# Working a Mixed Surface: Helix Contacts on a DUF3253 Domain

The target is a DUF3253 domain-containing protein from Cyclobacteriaceae, and the chain shown may be one domain of it.

Target sequence: MSISIPSDHPHILADAIMEMCRVKKGESFCPSEVVKWIYPESWYHFMEEVTTEMMKLYQSGKIEVTQNHLPIPMEGIPKGEVRIKAKF

The site poses a mixed chemical problem. Target residues Ile12, Ala16, Val23, Trp37 and Ile38 offer nonpolar surface, but Asp15, Glu19 and Arg22 set charges beside it, and a loop adds Tyr39, Pro40 and Glu41. A binder must cover the greasy patches without leaving those charges unanswered.

The starting design is an 85-residue minibinder that meets the site mainly through its helix 3, with help from helices 2 and 4.

Starting design: SREERRERIEKAEELFEQLKGLDEGQYDEAEELAEELEEFLEGQGFSEEKAEQIARVFMVIARSLFSGHEESAEDVLEPMKKQLQ

Modelled complex:
């Protein structure tokens, strides 16, 4: 119970993604870097949630998401590592 | 030490209150508060790398506040405090 992070914190990971976009100034990063910032000892528990929030931001046009240097599909869940970067 | 841990928590809470007093979009001012936290932690023996990581979490809190997500900002404060332990 003490370390369970509810999926009902709707803005935490979205805000963290957008802040990393600001810090990286157009450089790409992985979703895992975002969760490692906030939850360094338990970050793997949040990978599914951060990916969900990433997709919401991507679908709303707030960020770019690529895999092998190509934009990922707007639908579905990406398989494997992806890169996020700011949309300027 | 236990006293140093208490001081770190008190410092974080003090800076969080100052952060709440900023206007939306005052990222430069928020960065000054984050730097103050970073320097405080280094003074207590945190590595530059660890102190910088914690300062980045502080800036996530700032973004949440500037976006009107006060509940999220308070929720992020807790994992930040855990890193101060």
């Amino acid at each position: 119970m003490s370390i369970s992070i509810p999926s009902d914190h709707p803005h935490i990971l979205a805000d963290a993604i957008m802040e990393m976009c600001r810090v990286k100034k157009g450089e790409s990063f992985c979703p895992s870097e975002v969760v490692k910032w906030i939850y360094p000892e338990s970050w793997y528990h949040f990978m599914e949630e951060v990916t969900t929030e990433m997709m919401k931001l991507y679908q709303s046009g707030k960020i770019e998401v690529t895999q092998n240097h190509l934009p990922i599909p707007m639908e579905g869940i990406p398989k494997g590592e992806v890169r996020i970067k700011a949309k300027f | 030490s236990r006293e140093e841990r208490r001081e770190r928590i008190e410092k974080a809470e003090e800076l969080f209150e100052q952060l709440k007093g900023l206007d939306e979009g005052q990222y430069d001012e928020a960065e000054e508060l984050a730097e103050e936290l970073e320097e405080f932690l280094e003074g207590q023996g945190f590595s530059e790398e660890k102190a910088e990581q914690i300062a980045r979490v502080f800036m996530v809190i700032a973004r949440s506040l500037f976006s009107g997500h006060e509940e999220s900002a308070e929720d992020v404060l807790e994992p930040m405090k855990k890193q101060l332990q």

Structures and outcomes alike are computed, not measured: each binding change reflects how a structure prediction model rates that mutant's interface.

## p.Glu31Ile + p.Met59His

Two changes are made to the starting design. On helix 2, binder Glu31 forms a salt bridge with target Arg22, though it also sits near Glu19, a like charge. On helix 3, Met59 lies against Glu19.

Owing to p.Glu31Ile + p.Met59His, the complex is predicted to weaken greatly, so the starting design stands. His59 hydrogen-bonds to Glu19 and Arg22, but Ile31 has no steady target contact. The lost salt bridge may outweigh the new polar contacts, though the pair cannot be separated.

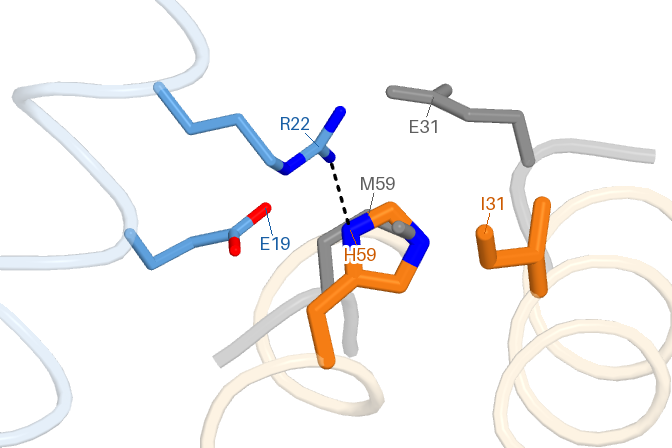
Close-up of p.Glu31Ile + p.Met59His, with the old side chains gray, the new ones orange, and target Glu19 and Arg22 blue. These views use one predicted model apiece and draw its polar contacts as dashes; the description keeps to bonds found in a majority of the models.

## p.Val57Gly + p.Met59Gln

Both changes are on helix 3 of the starting design. Val57 makes slight contact with target Trp37 and Ile38; Met59 rests on Glu19.

What is modeled in this case is p.Val57Gly + p.Met59Gln, and it appears to impair predicted binding severely. The starting design is kept. The model no longer places this mutant reliably, so its contacts cannot be read. Both changes remove nonpolar side-chain surface, a plausible but unproven cause.

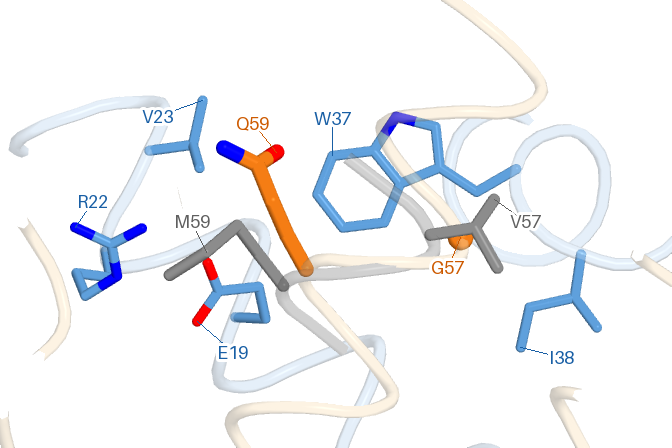
Close-up of p.Val57Gly + p.Met59Gln, with target Glu19, Arg22, Val23, Trp37 and Ile38.

## p.Phe58Leu

Phe58 is on helix 3 of the starting design but has no steady contact with the target.

The model's annotation for p.Phe58Leu is probably a better binder, and this mutant becomes the best design so far. Leu58 does not touch the target either. Nearby, the backbone of Gln53 gains a hydrogen bond to Trp37, and Val57 now packs against Trp37. The smaller side chain may let the helix settle differently, but the contacts do not show how.

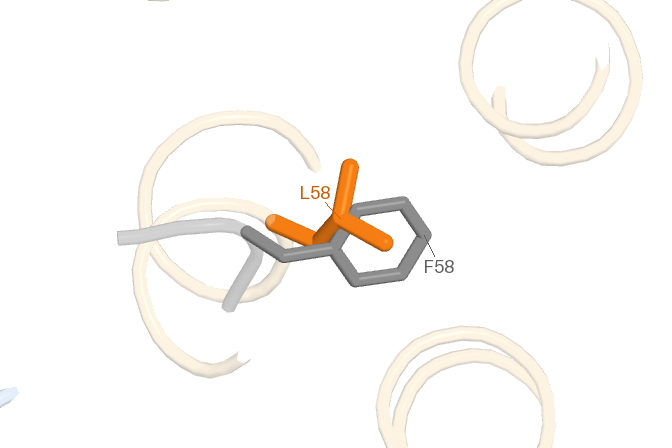
Close-up of p.Phe58Leu, where no target residue is close enough to be drawn.

## p.Tyr27Phe

Tyr27, on helix 2, lightly touches target Glu19 and Arg22. The change removes only its hydroxyl.

Model output for p.Tyr27Phe: essentially unaltered predicted binding to the target. The best design so far keeps Tyr27. Phe27 has no steady contact, while Arg56 gains one with Val23. The original touch was slight, so little was probably at stake.

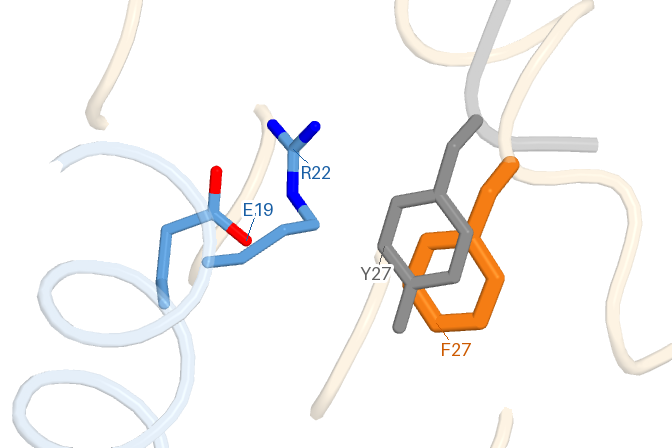
Close-up of p.Tyr27Phe, with target Glu19 and Arg22.

## p.Arg63Lys

Arg63, on helix 3, packs against target Asp15, Met18 and Glu19 and forms a salt bridge with Glu19, despite the nearby like charge of Arg22. Lysine keeps the positive charge.

Owing to p.Arg63Lys, the complex is predicted to weaken greatly, and the change is not carried forward. Lys63 retains the salt bridge but loses contact with Met18, and the whole pose shifts. Ser64 loses its hydrogen bond to Asp15, while new salt bridges form at Lys25 and Glu41. Charge alone seems not to replace arginine's larger contact surface.

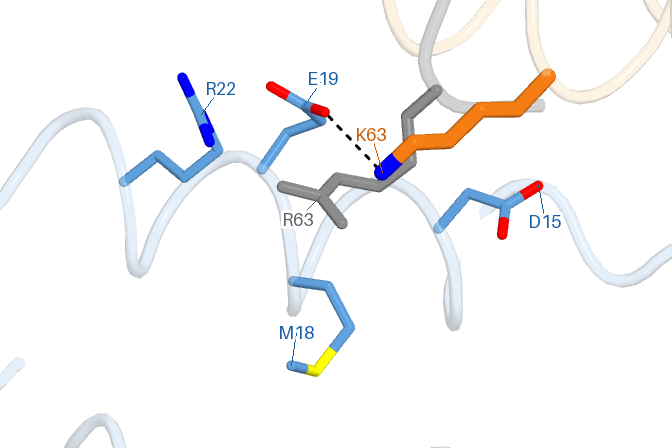
Close-up of p.Arg63Lys, with target Asp15, Met18, Glu19 and Arg22.

## p.Val57Ser

In the best design so far, Val57 packs against target Trp37 and Ile38. Serine is smaller and polar.

What is modeled in this case is p.Val57Ser, and it appears to impair predicted binding severely; Val57 stays. Ser57 only grazes Trp37, and the hydrogen bond from the Gln53 backbone to Trp37 is gone. A small polar side chain probably covers this nonpolar surface poorly.

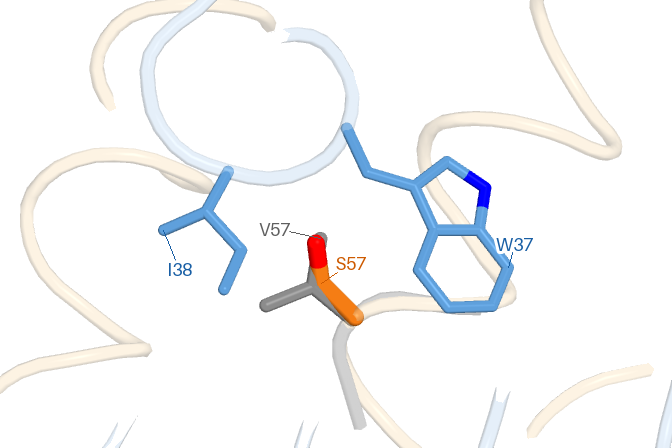
Close-up of p.Val57Ser, with target Trp37 and Ile38.

## p.Val60His

Val60 sits centrally on helix 3, against target Asp15, Ala16, Glu19 and Trp37.

The model's annotation for p.Val60His is probably a much worse binder, so Val60 is retained. The mutant has no dependable predicted pose. Histidine is bulkier and more polar than valine, and either trait could disturb such close packing.

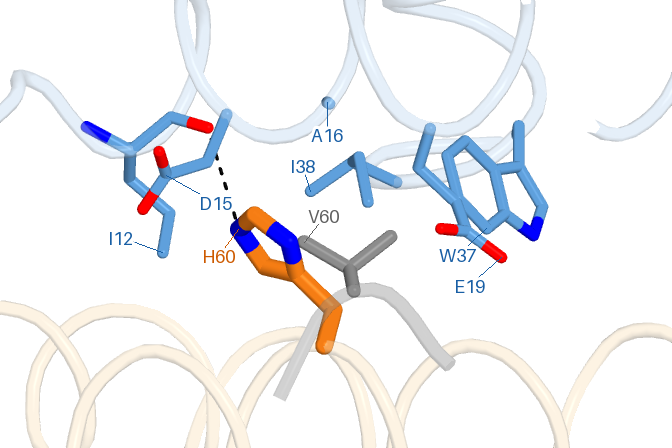
Close-up of p.Val60His, with target Ile12, Asp15, Ala16, Glu19, Trp37 and Ile38.

## p.Met59Pro

Met59 again rests on target Glu19, from the middle of helix 3.

Model output for p.Met59Pro: severely impaired predicted binding to the target. The best design so far is unchanged. No reliable pose emerges. Proline is a well-known helix breaker, so the helix itself may suffer along with the contact.

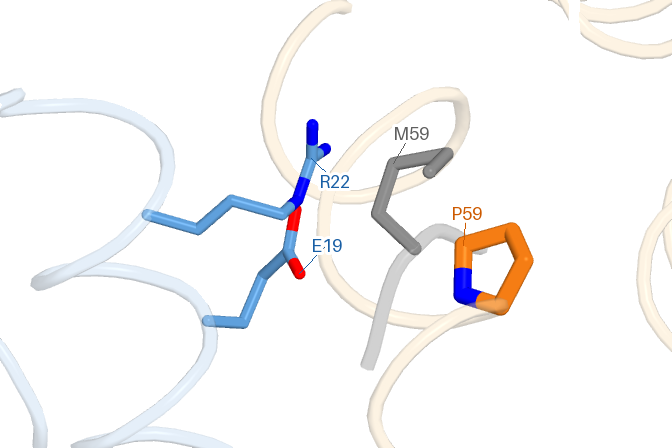
Close-up of p.Met59Pro, laid onto the earlier design's pose, with target Glu19 and Arg22.

## p.Arg63Met

The change replaces Arg63, with its Glu19 salt bridge and its packing on Asp15, Met18 and Glu19, by an uncharged side chain.

Owing to p.Arg63Met, the complex is predicted to weaken greatly, and Arg63 remains. Met63 touches only Asp15. The salt bridge between Glu31 and Arg22 and the hydrogen bond from Ser64 to Asp15 also disappear, while Val60 gains Ile12 and Val76 gains Ile38. Those nonpolar gains seem not to repay the lost charge pairing.

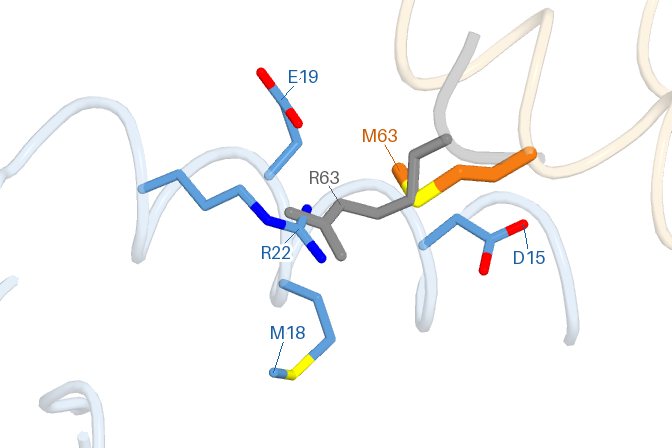
Close-up of p.Arg63Met, with target Asp15, Met18, Glu19 and Arg22.

## p.Arg56Met

Arg56, on helix 3, makes only slight contact with target Val23 and Trp37.

What is modeled in this case is p.Arg56Met, and it appears to impair predicted binding, so it is set aside. Met56 actually packs more firmly on Val23 and Trp37, and Val60 reaches Ile38. Against that, the Gln53 backbone loses its hydrogen bond to Trp37 and Val60 leaves Asp15. The losses may matter more, but the contacts do not settle it.

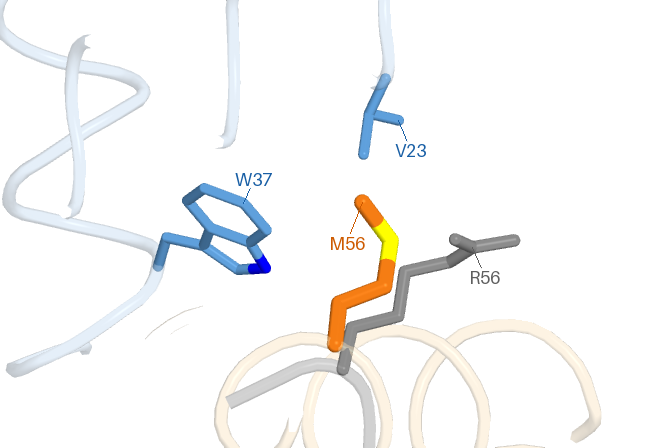
Close-up of p.Arg56Met, with target Val23 and Trp37.

## p.Met59Gly

This change strips away the side chain that Met59 lays against target Glu19.

The model's annotation for p.Met59Gly is probably a much worse binder, and Met59 stays. The mutant lacks a trustworthy pose. Glycine offers no side chain for contact and also loosens helices, so both effects may contribute.

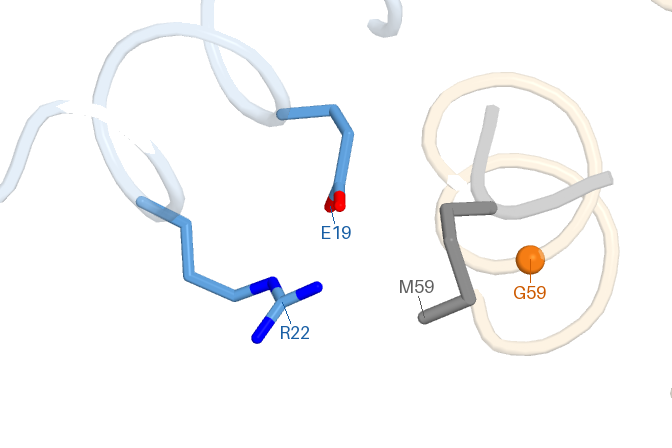
Close-up of p.Met59Gly, laid onto the earlier design's pose, with target Glu19 and Arg22.

## p.Glu31Gln + p.Val60Tyr

Glu31 holds its salt bridge with target Arg22, and Val60 packs on Asp15, Ala16, Glu19 and Trp37. One change removes a charge; the other adds a large ring.

Model output for p.Glu31Gln + p.Val60Tyr: severely impaired predicted binding to the target. Neither change is kept. The pose is unreliable. Lost charge pairing and excess bulk are both plausible causes, and this mutant cannot divide the blame.

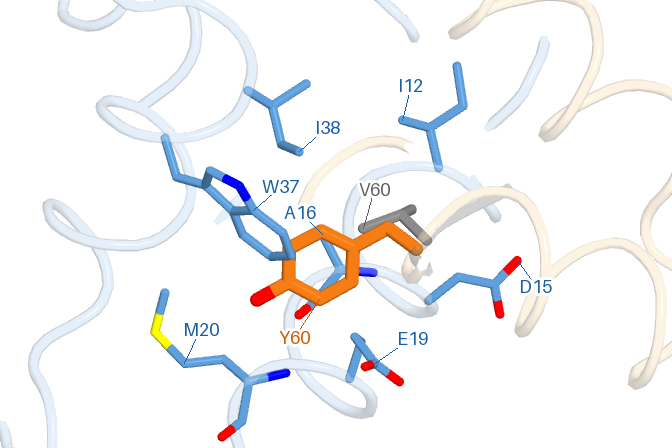
Close-up of p.Glu31Gln + p.Val60Tyr, laid onto the earlier design's pose, showing position 60 with target Ile12, Asp15, Ala16, Glu19, Met20, Trp37 and Ile38.

## p.Gln53Arg

Gln53, on helix 3, meets target Trp37 through a backbone hydrogen bond rather than its side chain.

Owing to p.Gln53Arg, the complex is predicted to strengthen, and this mutant becomes the best design so far. Arg53 packs on Trp37, and the Gln83 side chain gains a hydrogen bond to the backbone of Ile38. Val57 loses its packing on Trp37 and Ile38, and Val60 its contact with Asp15. Arginine's longer side chain probably covers the tryptophan better.

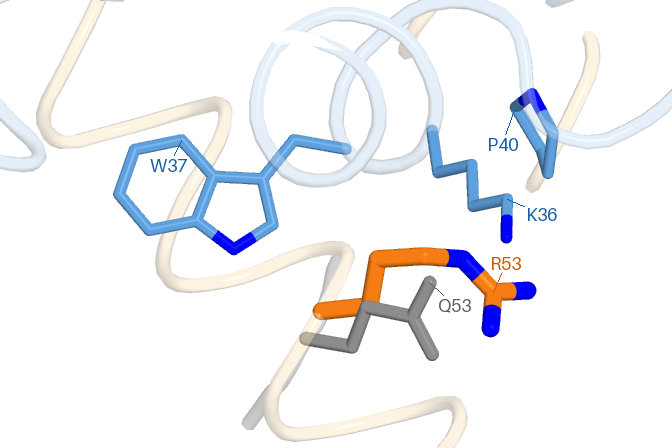
Close-up of p.Gln53Arg, with target Lys36, Trp37 and Pro40.

## p.Arg56Phe + p.His69Asn

Arg56 packs on target Trp37 with the like charge of Arg22 close by. His69, in the loop before helix 4, packs on His11 and hydrogen-bonds to Asp15.

What is modeled in this case is p.Arg56Phe + p.His69Asn, and it appears to enhance predicted binding. Both changes carry forward in the new best design so far. Phe56 packs on Ala16, Glu19, Met20, Trp37 and Ile38, while Asn69 touches Pro10 instead. Val57 regains Ile38, though Tyr27, Val60 and Asp75 each lose a contact. The broad aromatic packing is a likely contributor, but the pair shares the credit.

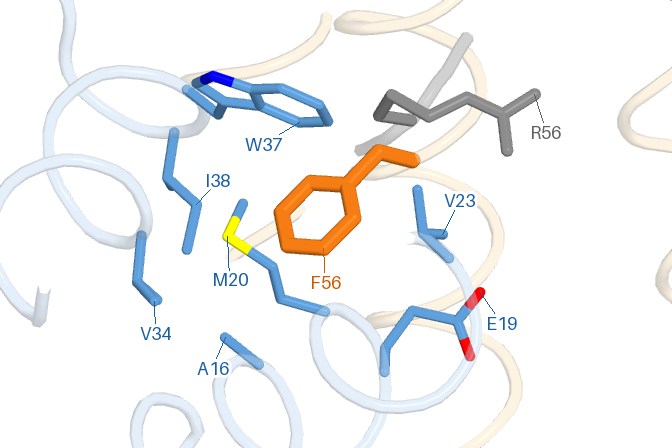
Close-up of p.Arg56Phe, from the mutant that also carries p.His69Asn, with target Ala16, Glu19, Met20, Val23, Val34, Trp37 and Ile38.

## p.Arg63Tyr + p.Glu71Ile

Arg63 still packs on target Asp15, Met18 and Glu19 and pairs with Glu19. Glu71, on helix 4, has no steady target contact.

The model's annotation for p.Arg63Tyr + p.Glu71Ile is probably a worse binder, so both original residues stay. Tyr63 keeps only Asp15, and Ile71 touches nothing on the target. The missing salt bridge is the likelier cause, though position 71 is not excluded.

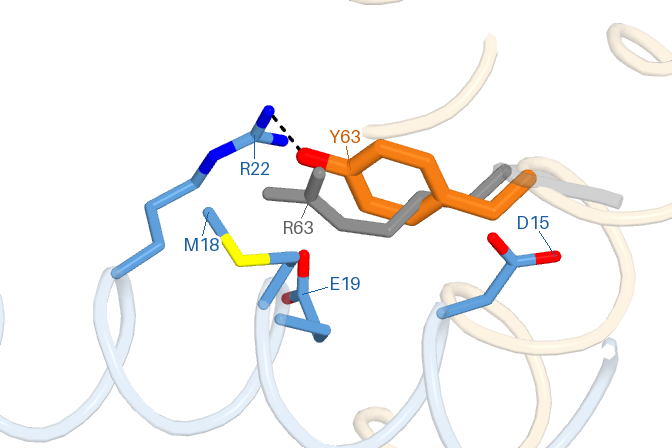
Close-up of p.Arg63Tyr, from the mutant that also carries p.Glu71Ile, with target Asp15, Met18, Glu19 and Arg22.

## p.Arg53Lys + p.Phe56Leu

Arg53 packs on target Trp37, and Phe56 spans Ala16, Glu19, Met20, Trp37 and Ile38.

Model output for p.Arg53Lys + p.Phe56Leu: impaired predicted binding to the target. The best design so far is unchanged. Lys53 keeps only a backbone hydrogen bond to Trp37, and Leu56 touches just Val23 and Trp37. Val57 and Val60 gain contacts, but these seem not to compensate for the reduced packing.

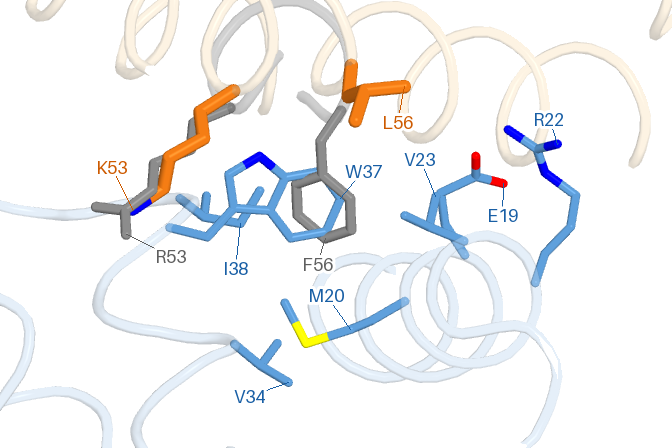
Close-up of p.Arg53Lys + p.Phe56Leu, with target Glu19, Met20, Arg22, Val23, Val34, Trp37 and Ile38.

## p.Ser67Gln

Ser67, near the end of helix 3, barely reaches target Asp15. Glutamine is longer and still polar.

Owing to p.Ser67Gln, the complex is predicted to stay about as before, and Ser67 is kept. Gln67 does hydrogen-bond to Asp15. One more polar contact at this position apparently adds little.

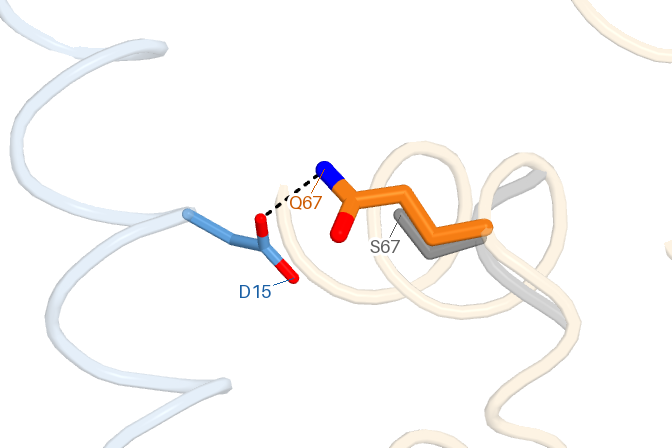
Close-up of p.Ser67Gln, with target Asp15.

## p.Phe56Tyr + p.Val76Glu

Phe56 holds its broad nonpolar contact, and Val76, on helix 4, packs on target Ile12. The changes add a hydroxyl at one position and a negative charge at the other.

What is modeled in this case is p.Phe56Tyr + p.Val76Glu, and it appears to impair predicted binding severely, so neither is adopted. The pose cannot be trusted. A charge facing Ile12 and a polar group within nonpolar packing are both suspects.

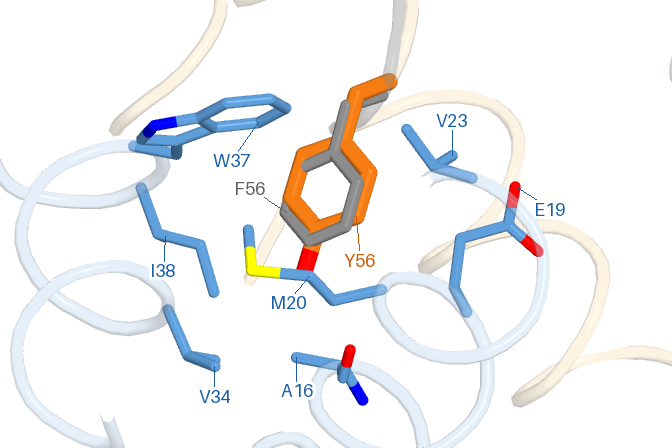
Close-up of p.Phe56Tyr, from the mutant that also carries p.Val76Glu, laid onto the earlier design's pose, with target Ala16, Glu19, Met20, Val23, Val34, Trp37 and Ile38.

## The final design

The overall best design carries p.Gln53Arg, p.Arg56Phe, p.Phe58Leu and p.His69Asn. It is predicted to bind far better than the starting design, with a confidently modeled interface.

Final design: SREERRERIEKAEELFEQLKGLDEGQYDEAEELAEELEEFLEGQGFSEEKAERIAFVLMVIARSLFSGNEESAEDVLEPMKKQLQ

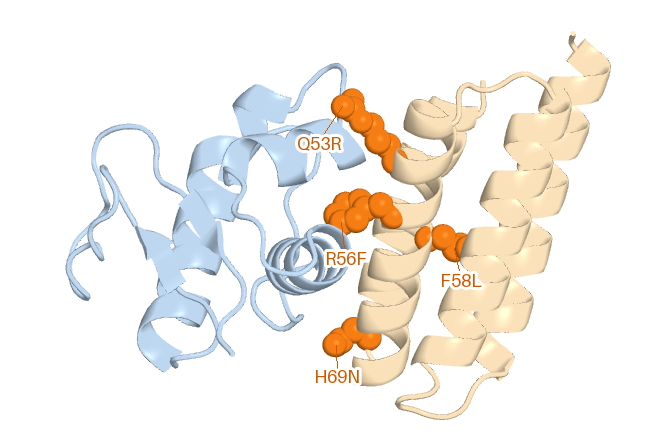
The whole final complex, with the target pale blue, the binder pale orange, and the side chains that differ from the start shown as orange spheres.

## What this target wants from a binder

The predictions favor a helix 3 that matches the mixed surface residue by residue. Position 57 needs a nonpolar side chain such as valine for Trp37 and Ile38; serine fails there. Position 60 favors compact valine, since histidine fails, as does tyrosine when paired with another change. Position 59 favors methionine over every replacement tried.

Position 63 wants arginine specifically: lysine keeps the charge and methionine the length, yet neither suffices. At position 56, phenylalanine looks best, although it arrived with Asn69, and its leucine and tyrosine replacements were also tested in pairs. Arginine at 53 suits Trp37 better than glutamine. Leucine at 58 helps without touching the target, for reasons the contacts leave open.

Elsewhere, the evidence is thinner. An acid at 31 to pair with Arg22 and a nonpolar residue at 76 for Ile12 look sensible, but neither was tested alone. Positions 27 and 67 tolerate the changes tried. In the final model, Ser64 also bonds to Asp15, Lys82 pairs with Glu41, and Gln83 bonds to the backbone of Trp37 and Ile38; these were never varied, so they are best preserved.

What to avoid is proline or glycine within helix 3, small polar residues against Trp37, and any exchange that leaves Glu19 without its arginine partner.